User: The target is a response regulator from Marispirochaeta aestuarii.

Target sequence: MRKAIVCVDDEAILLMGMKAVLEWAFGERFIYRTVCNALEVSGLLEGLQEKGIEIALLVTDLNMPDMRGDVLLEKIWEQNFRIPAIVVTGEADLYQTKLLVKKGIVKAVIKKPWKNMDFISTLRLFLEE

Starting minibinder sequence: MTIEEIREILLRMIERLAENGKKFTEEDVEILEELEKESEDEYDLQSLIAILKSVAEEQAEQQ

Folding the sequences together gives this model.
């Protein structure tokens, strides 16, 4: 069974770009899902779980209008999802991010803009192939 | 160049990559570099441009 990669960001064009790049880089090895509204993430994760689809990675922005990414990650952790997460953020709110890293919820933080960190290379390193 | 125009150019590049995995040309890289300069304060666009440039770089290595 292929594992899923779930991307969460309120900016649609960035989600489209991330999905296209991930599909190009990893091909049919994964199932790719994008979510523009953080409130819908729990429902998506439950649906994947019901189908027996393991989630290899959750990539989420922190600064989203309906629910912040750090709140989202705490919520799904409390729901007993144990999904590796990578945070992408353009803001300097490092305190909340550091707490999530200390708890083991967040595996890596990528600051926007991504000029100093290669998104594809980071995900390859984490996803093993 | 307006931010809206930049978004439209990037969208067309994304669509080409998504549909057939077409290689970015040397001209595409030049366009991405210009868009990067024109969008310095747009963090999401800067991030998108950066990942598209990474694709172009990796494609060039595959020859």
């Amino acid at each position: 069974m292929r594992k899923a990669i779930v991307c969460v960001d309120d900016e649609a064009i960035l989600l489209m770009g991330m999905k296209a790049v991930l599909e190009w880089a990893f091909g049919e090895r994964f199932i790719y899902r994008t979510v523009c509204n953080a409130l819908e993430v729990s429902g998506l994760l439950e649906g994947l779980q019901e189908k027996g689809i393991e989630i290899a990675l959750l990539v989420t922005d922190l600064n989203m209008p309906d629910m912040r990414g750090d709140v989202l990650l705490e919520k799904i952790w409390e729901q007993n999802f144990r999904i590796p997460a990578i945070v992408v953020t353009g803001e300097a709110d490092l305190y909340q991010t550091k707490l999530l890293v200390k708890k083991g919820i967040v595996k890596a933080v990528i600051k926007k803009p991504w000029k100093n960190m290669d998104f594809i290379s980071t995900l390859r390193l984490f996803l093993e192939e | 160049m307006t931010i809206e125009e930049i978004r439209e150019i990037l969208l067309r590049m994304i669509e080409r990559l998504a549909e057939n995995g077409k290689k970015f040309t040397e001209e595409d890289v030049e366009i991405l570099e210009e868009l990067e300069k024109e969008s310095e304060d747009e963090y999401d666009l800067q991030s998108l441009i950066a990942i598209l440039k990474s694709v172009a770089e990796e494609q060039a290595e595959q020859q």

All structures and binding outcomes here are computed, not measured. What does Y43E+D44N do to the binder?

Advisor: The modelled interface improves. Binder position 43 shifts from the target's P113 to K112. N44 trades aspartate's salt bridge with target K112 for a hydrogen bond and removes a negative charge beside the target's D9 and E11. Neither substitution is isolated, and both carry forward.

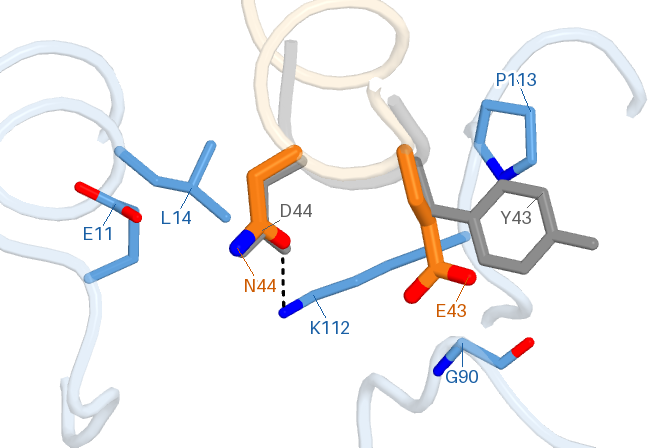
D44N and Y43E near target E11, K112 and P113, with old side chains gray, new ones orange and target residues blue. The close-ups each come from a single predicted structure, whose polar contacts are dashed; the text goes by what most predictions agree on, which may be fewer bonds.

User: What about L11M+I51Y on the best design so far?

Advisor: This variant is predicted to bind far worse, and it has no reliable placement on the target. Binder L11 normally rests on target M16, and I51 sits among the target's M18, V21, W114 and F119. Tyrosine may be too bulky or polar for that hydrophobic pocket, though L11M could contribute.

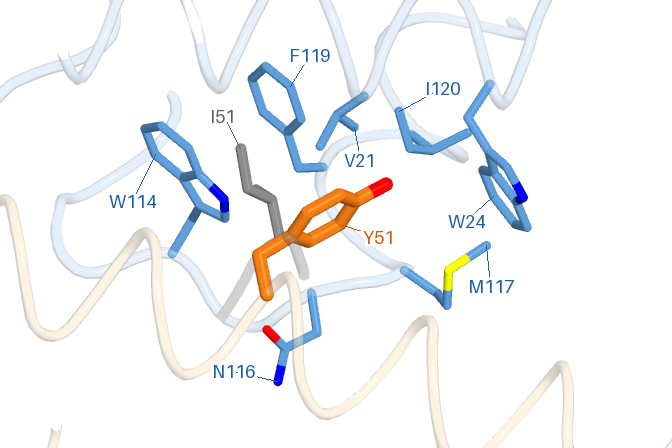
I51Y with target V21, W24, W114 and F119.

User: And E43G+N44R?

Advisor: The modelled interface deteriorates sharply. G43 loses contact with target K112. R44 forms salt bridges with the target's D9, D10 and D61, but brings a positive charge close to K112, and binder E36 and Q46 lose their links to target K115. The new salt bridges apparently cannot offset those costs.

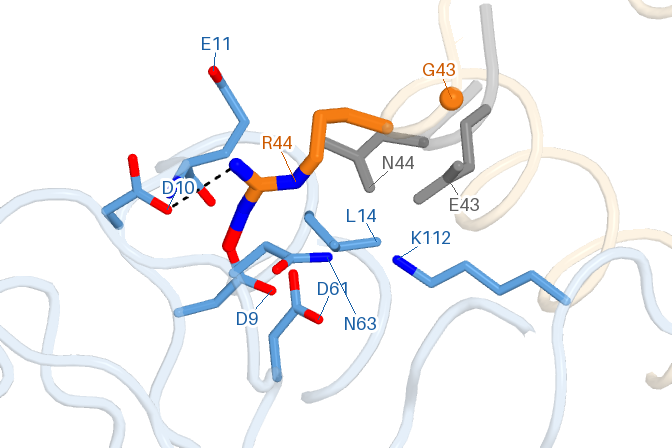
N44R and E43G with target D9, D10, D61 and K112.

User: How does N20P+E38N+A50S fare?

Advisor: It is a poorer predicted binder. Binder A50 lies against target W114, whereas the more polar serine only grazes W114 and K115. Positions 20 and 38 have no consistent target contact before or after, so the cause is unclear.

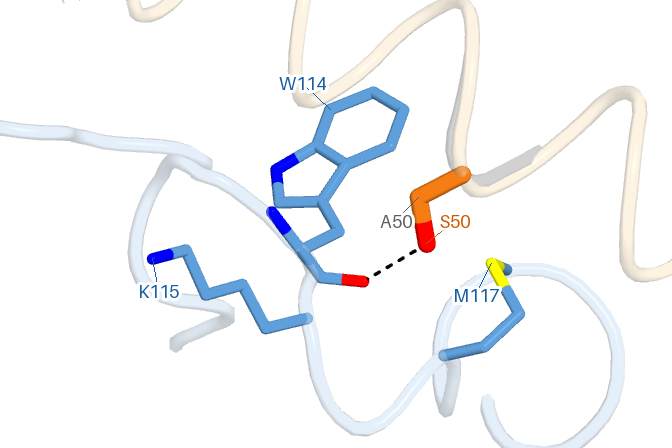
A50S beside target W114, K115 and M117.

User: What happens with R16I+L17V+I51L?

Advisor: The variant is predicted to bind better and becomes the best design so far. V17 keeps the target partners A20, V21 and W24, L51 keeps M18, V21, W114 and F119, and position 16 still makes no lasting contact. A better hydrophobic fit is plausible, but the unchanged contacts single out no substitution.

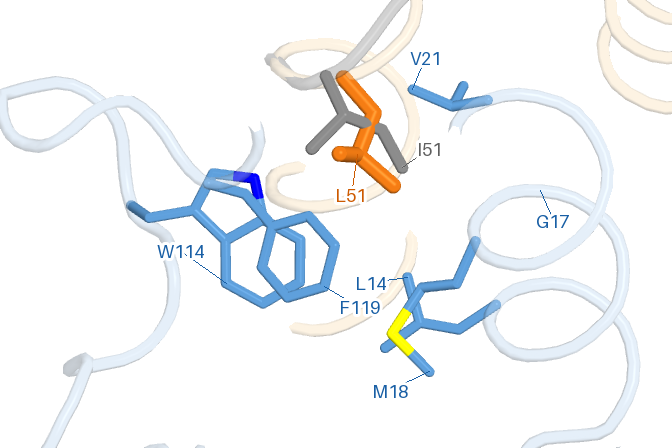
I51L among target M18, V21, W114 and F119.

User: What does N20P+A50S do on that design?

Advisor: Predicted binding is about the same, so neither is kept. S50 again loosens the contact with target W114, and P20 has no steady partner. This hints that E38N accounts for the earlier decline, although the underlying design differs too.

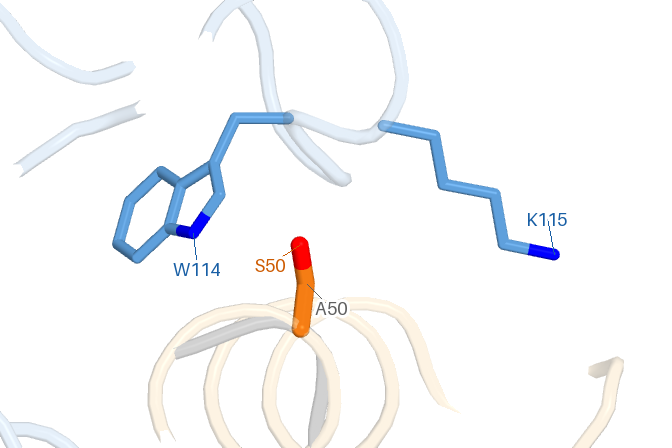
A50S next to target W114 and K115.

User: How about I14F+A50I?

Advisor: The modelled interface deteriorates. F14 touches target M16 and G17 just as isoleucine does, while I50 leaves the target's W114 for P113 and K115. Target L14 now meets binder L48 instead of N44, suggesting that the added bulk at one or both positions shifts the fit.

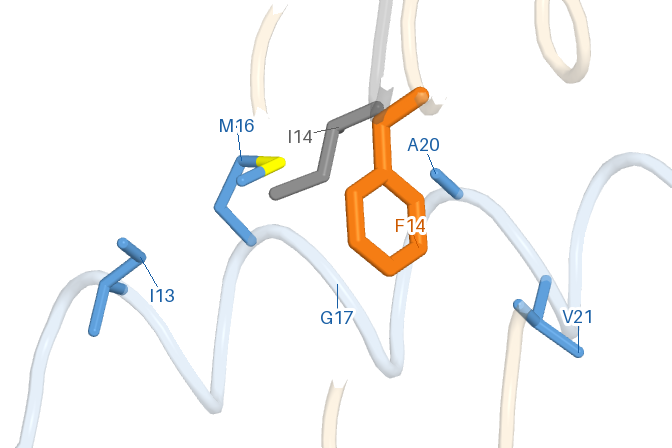
I14F with target I13, M16, G17 and A20.

User: And R7Q+L51F?

Advisor: This is a far poorer predicted binder. Q7 still touches target I13 but loses arginine's salt bridge to E11. F51 has the same target neighbours as leucine, though its rigid ring may fit them less well. Either substitution could be responsible.

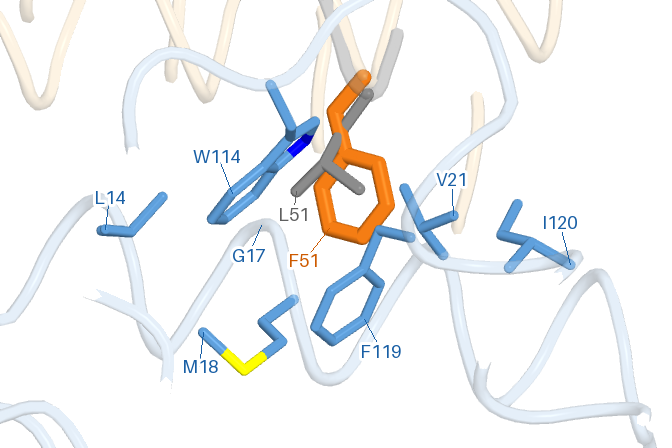
L51F among target M18, V21, W114 and F119.

User: What comes of L11F+E43Y?

Advisor: The modelled interface holds level, and the pair is not carried forward. F11 keeps target M16 but loses I13, and Y43 moves from target K112 back to P113. Glutamate at binder position 43 therefore looks dispensable.

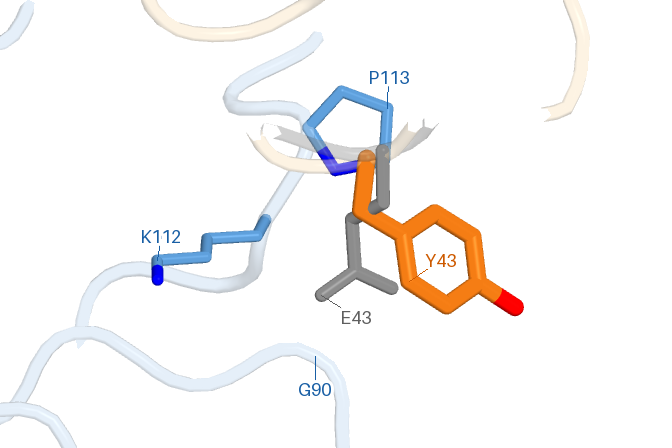
E43Y near target G90, K112 and P113.

User: What is the effect of E43K+E58Y?

Advisor: Predicted binding hardly changes, so the best design so far stands. K43 leans on target P113 instead of K112. Y58 stays against target W24 without glutamate's salt bridge to R124, and binder Q59 loses W24. That salt bridge seems optional, unless the substitutions offset each other.

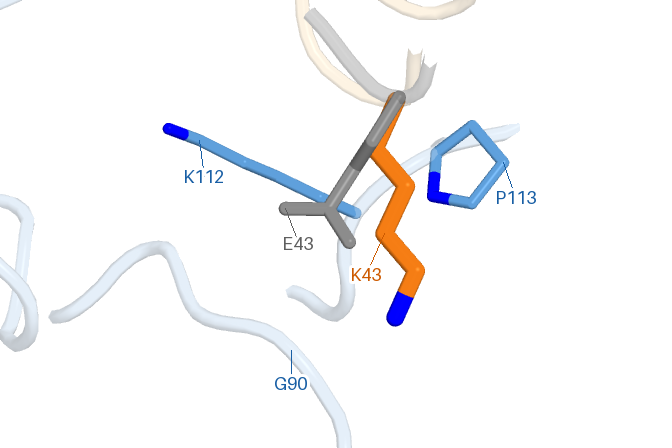
E43K beside target G90, K112 and P113.

User: How does V17L+S47W turn out?

Advisor: It is predicted to bind worse. W47 reaches the target's L14, V88, I110, K112, W114 and F119, but serine's backbone hydrogen bond with W114 disappears, as does binder N44's contact with target E11. L17 keeps valine's partners, yet reverses part of an earlier favorable set and may share the blame. More contacts need not make a better interface.

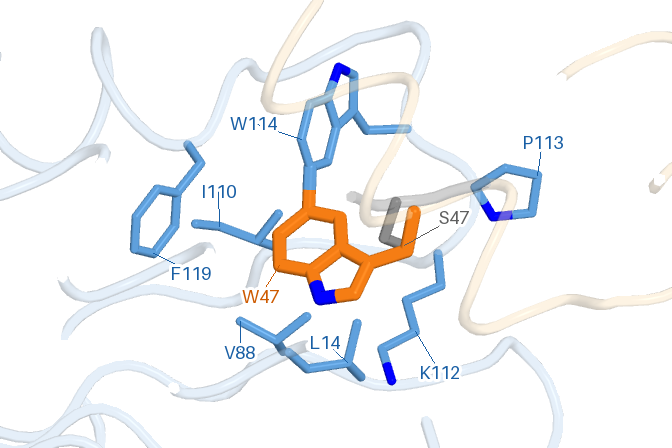
S47W among target L14, V88, I110, W114 and F119.

User: What about E43R+L48K?

Advisor: The modelled interface deteriorates severely, leaving no dependable bound arrangement. In the best design so far, E43 touches target K112 and L48 covers target I13. Since position 43 accepts lysine in another variant, the likelier problem is a charge at 48 facing a hydrophobic surface.

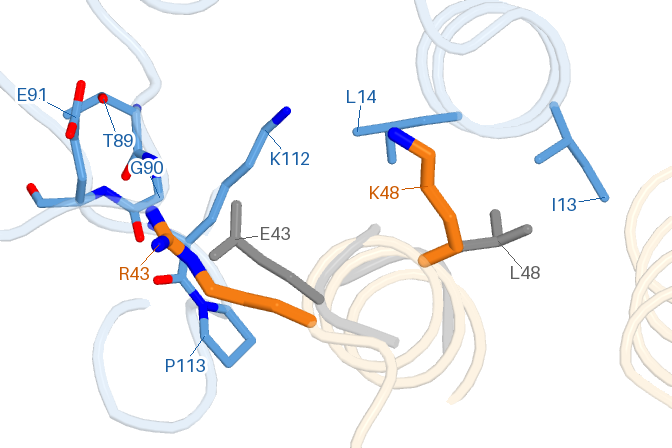
L48K and E43R laid onto the earlier design's pose, near target I13, L14 and K112.

User: And L48F+E58D?

Advisor: It is a much poorer predicted binder, with a position too uncertain to assign contacts. Phenylalanine may crowd the spot where binder L48 meets target I13, and aspartate may fall short of E58's target partners, W24 and R124. The apparent tolerance for tyrosine at 58 points more toward position 48.

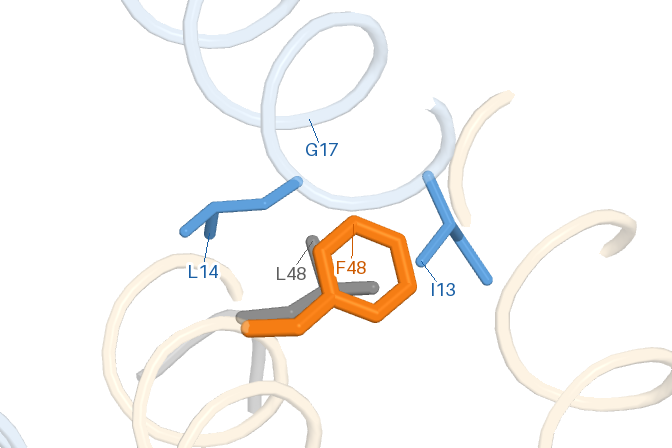
L48F with target I13, L14 and G17.

User: What does E43A+N44D do?

Advisor: The variant is predicted to bind about equally well and is not kept. A43 gives up target K112 and only brushes P113. D44 regains the salt bridge with target K112, along with the like charges of D9 and E11 nearby. Attraction and repulsion may roughly cancel, so asparagine is not clearly superior here.

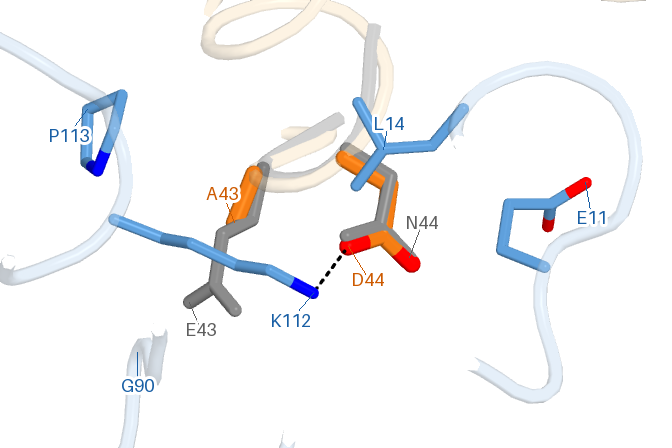
N44D and E43A near target E11, L14, K112 and P113.

User: How about E43S+N44H+S47Y?

Advisor: The modelled interface is about as good as before, and nothing carries forward. Y47 adds contacts with target L14, M18 and V88, but the hydrogen bonds from positions 44 and 47 vanish, and S43 makes only glancing contact. Binder L51 also loses target V21 and W114. The new packing may just balance these losses.

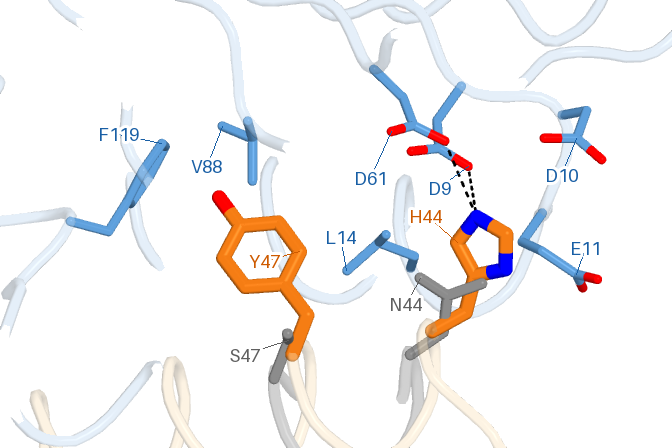
S47Y and N44H with target E11, L14, V88 and F119.

User: What happens with L51F+E58Q?

Advisor: It is predicted to bind far worse. F51 adds target L14 to leucine's partners, while Q58 keeps target W24 but loses the R124 salt bridge. That bridge is also absent in the neutral variant with Y58, and both variants with F51 fare very badly, so an oversized ring at 51 is the likelier cause.

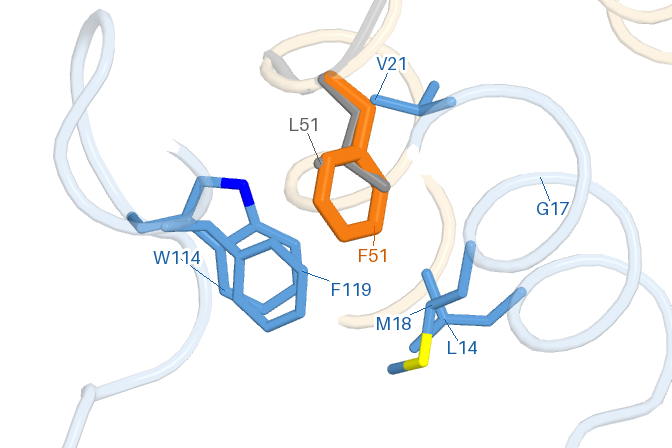
L51F with target L14, M18, V21, W114 and F119.

User: And L10K+L51N?

Advisor: The modelled interface deteriorates greatly, and no trustworthy pose emerges. Binder L10 only skims target I13, whereas L51 fills the hydrophobic pocket. Burying a polar amide there is probably costly, although K10 could also disturb the binder's fold.

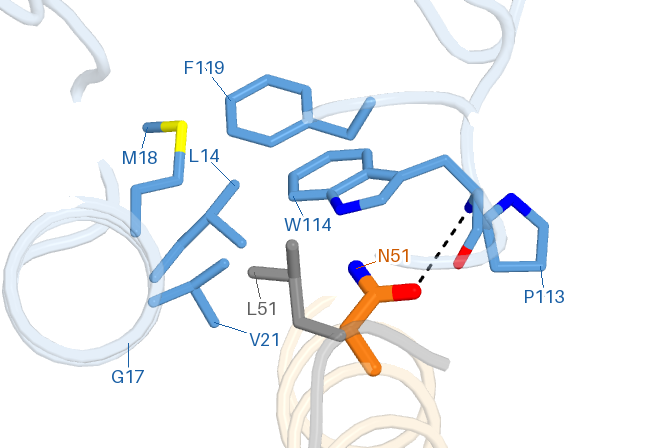
L51N among target M18, V21, W114 and F119.

User: How does N20P+S54G fare?

Advisor: It is a better predicted binder, and both substitutions are kept. P20 sits in a loop with no stable target contact. Position 54, in the third helix, swaps faint contacts with target D118 and I120 for equally faint ones with N116 and M117, and binder Q59 loses target W24. These contacts do not explain the gain.

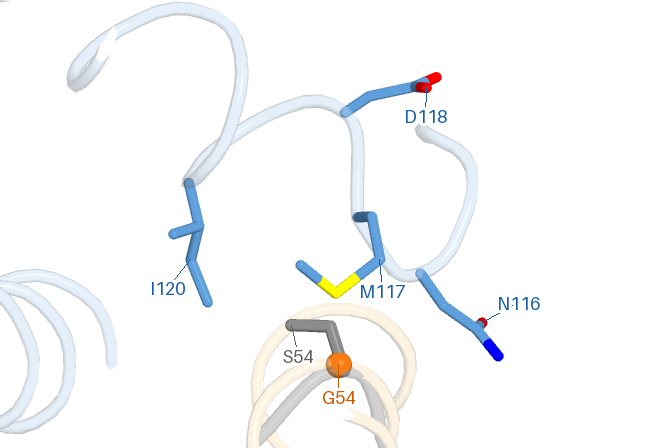
S54G near target N116, M117, D118 and I120.

User: Which design is best overall?

Advisor: The one carrying R16I+L17V+N20P+Y43E+D44N+I51L+S54G. It is predicted to bind far better than the starting design, with a confidently modelled interface.

Final sequence: MTIEEIREILLRMIEIVAEPGKKFTEEDVEILEELEKESEDEENLQSLIALLKGVAEEQAEQQ

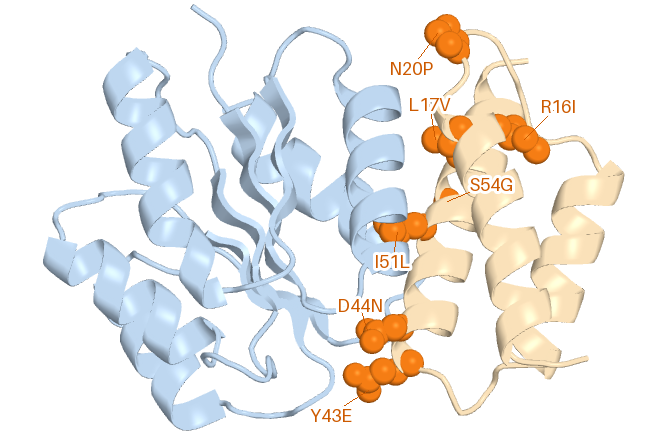
The final complex, with the target pale blue, the binder pale orange and side chains that differ from the start as orange spheres.

User: What does this target want from a binder?

Advisor: The predictions favor aliphatic side chains of moderate size against its hydrophobic face, though combined substitutions make each preference an inference. Binder L51 fills the pocket of target M18, V21, W114 and F119, and binder L48 covers target I13. The binder's L11, I14, V17 and V55 extend that packing along the target helix from I13 to W24.

Around this core, the favored design sets small S47 and A50 against target W114, pairs R7 with target E11 and hydrogen bonds N44 to target K112. Position 43 accepts varied side chains, and the salt bridge from E58 appears optional.

The predictions argue against aromatic or polar residues at 48 and 51. More tentatively, they disfavor arginine at 44, tryptophan at 47 and added bulk at 14 and 50 together.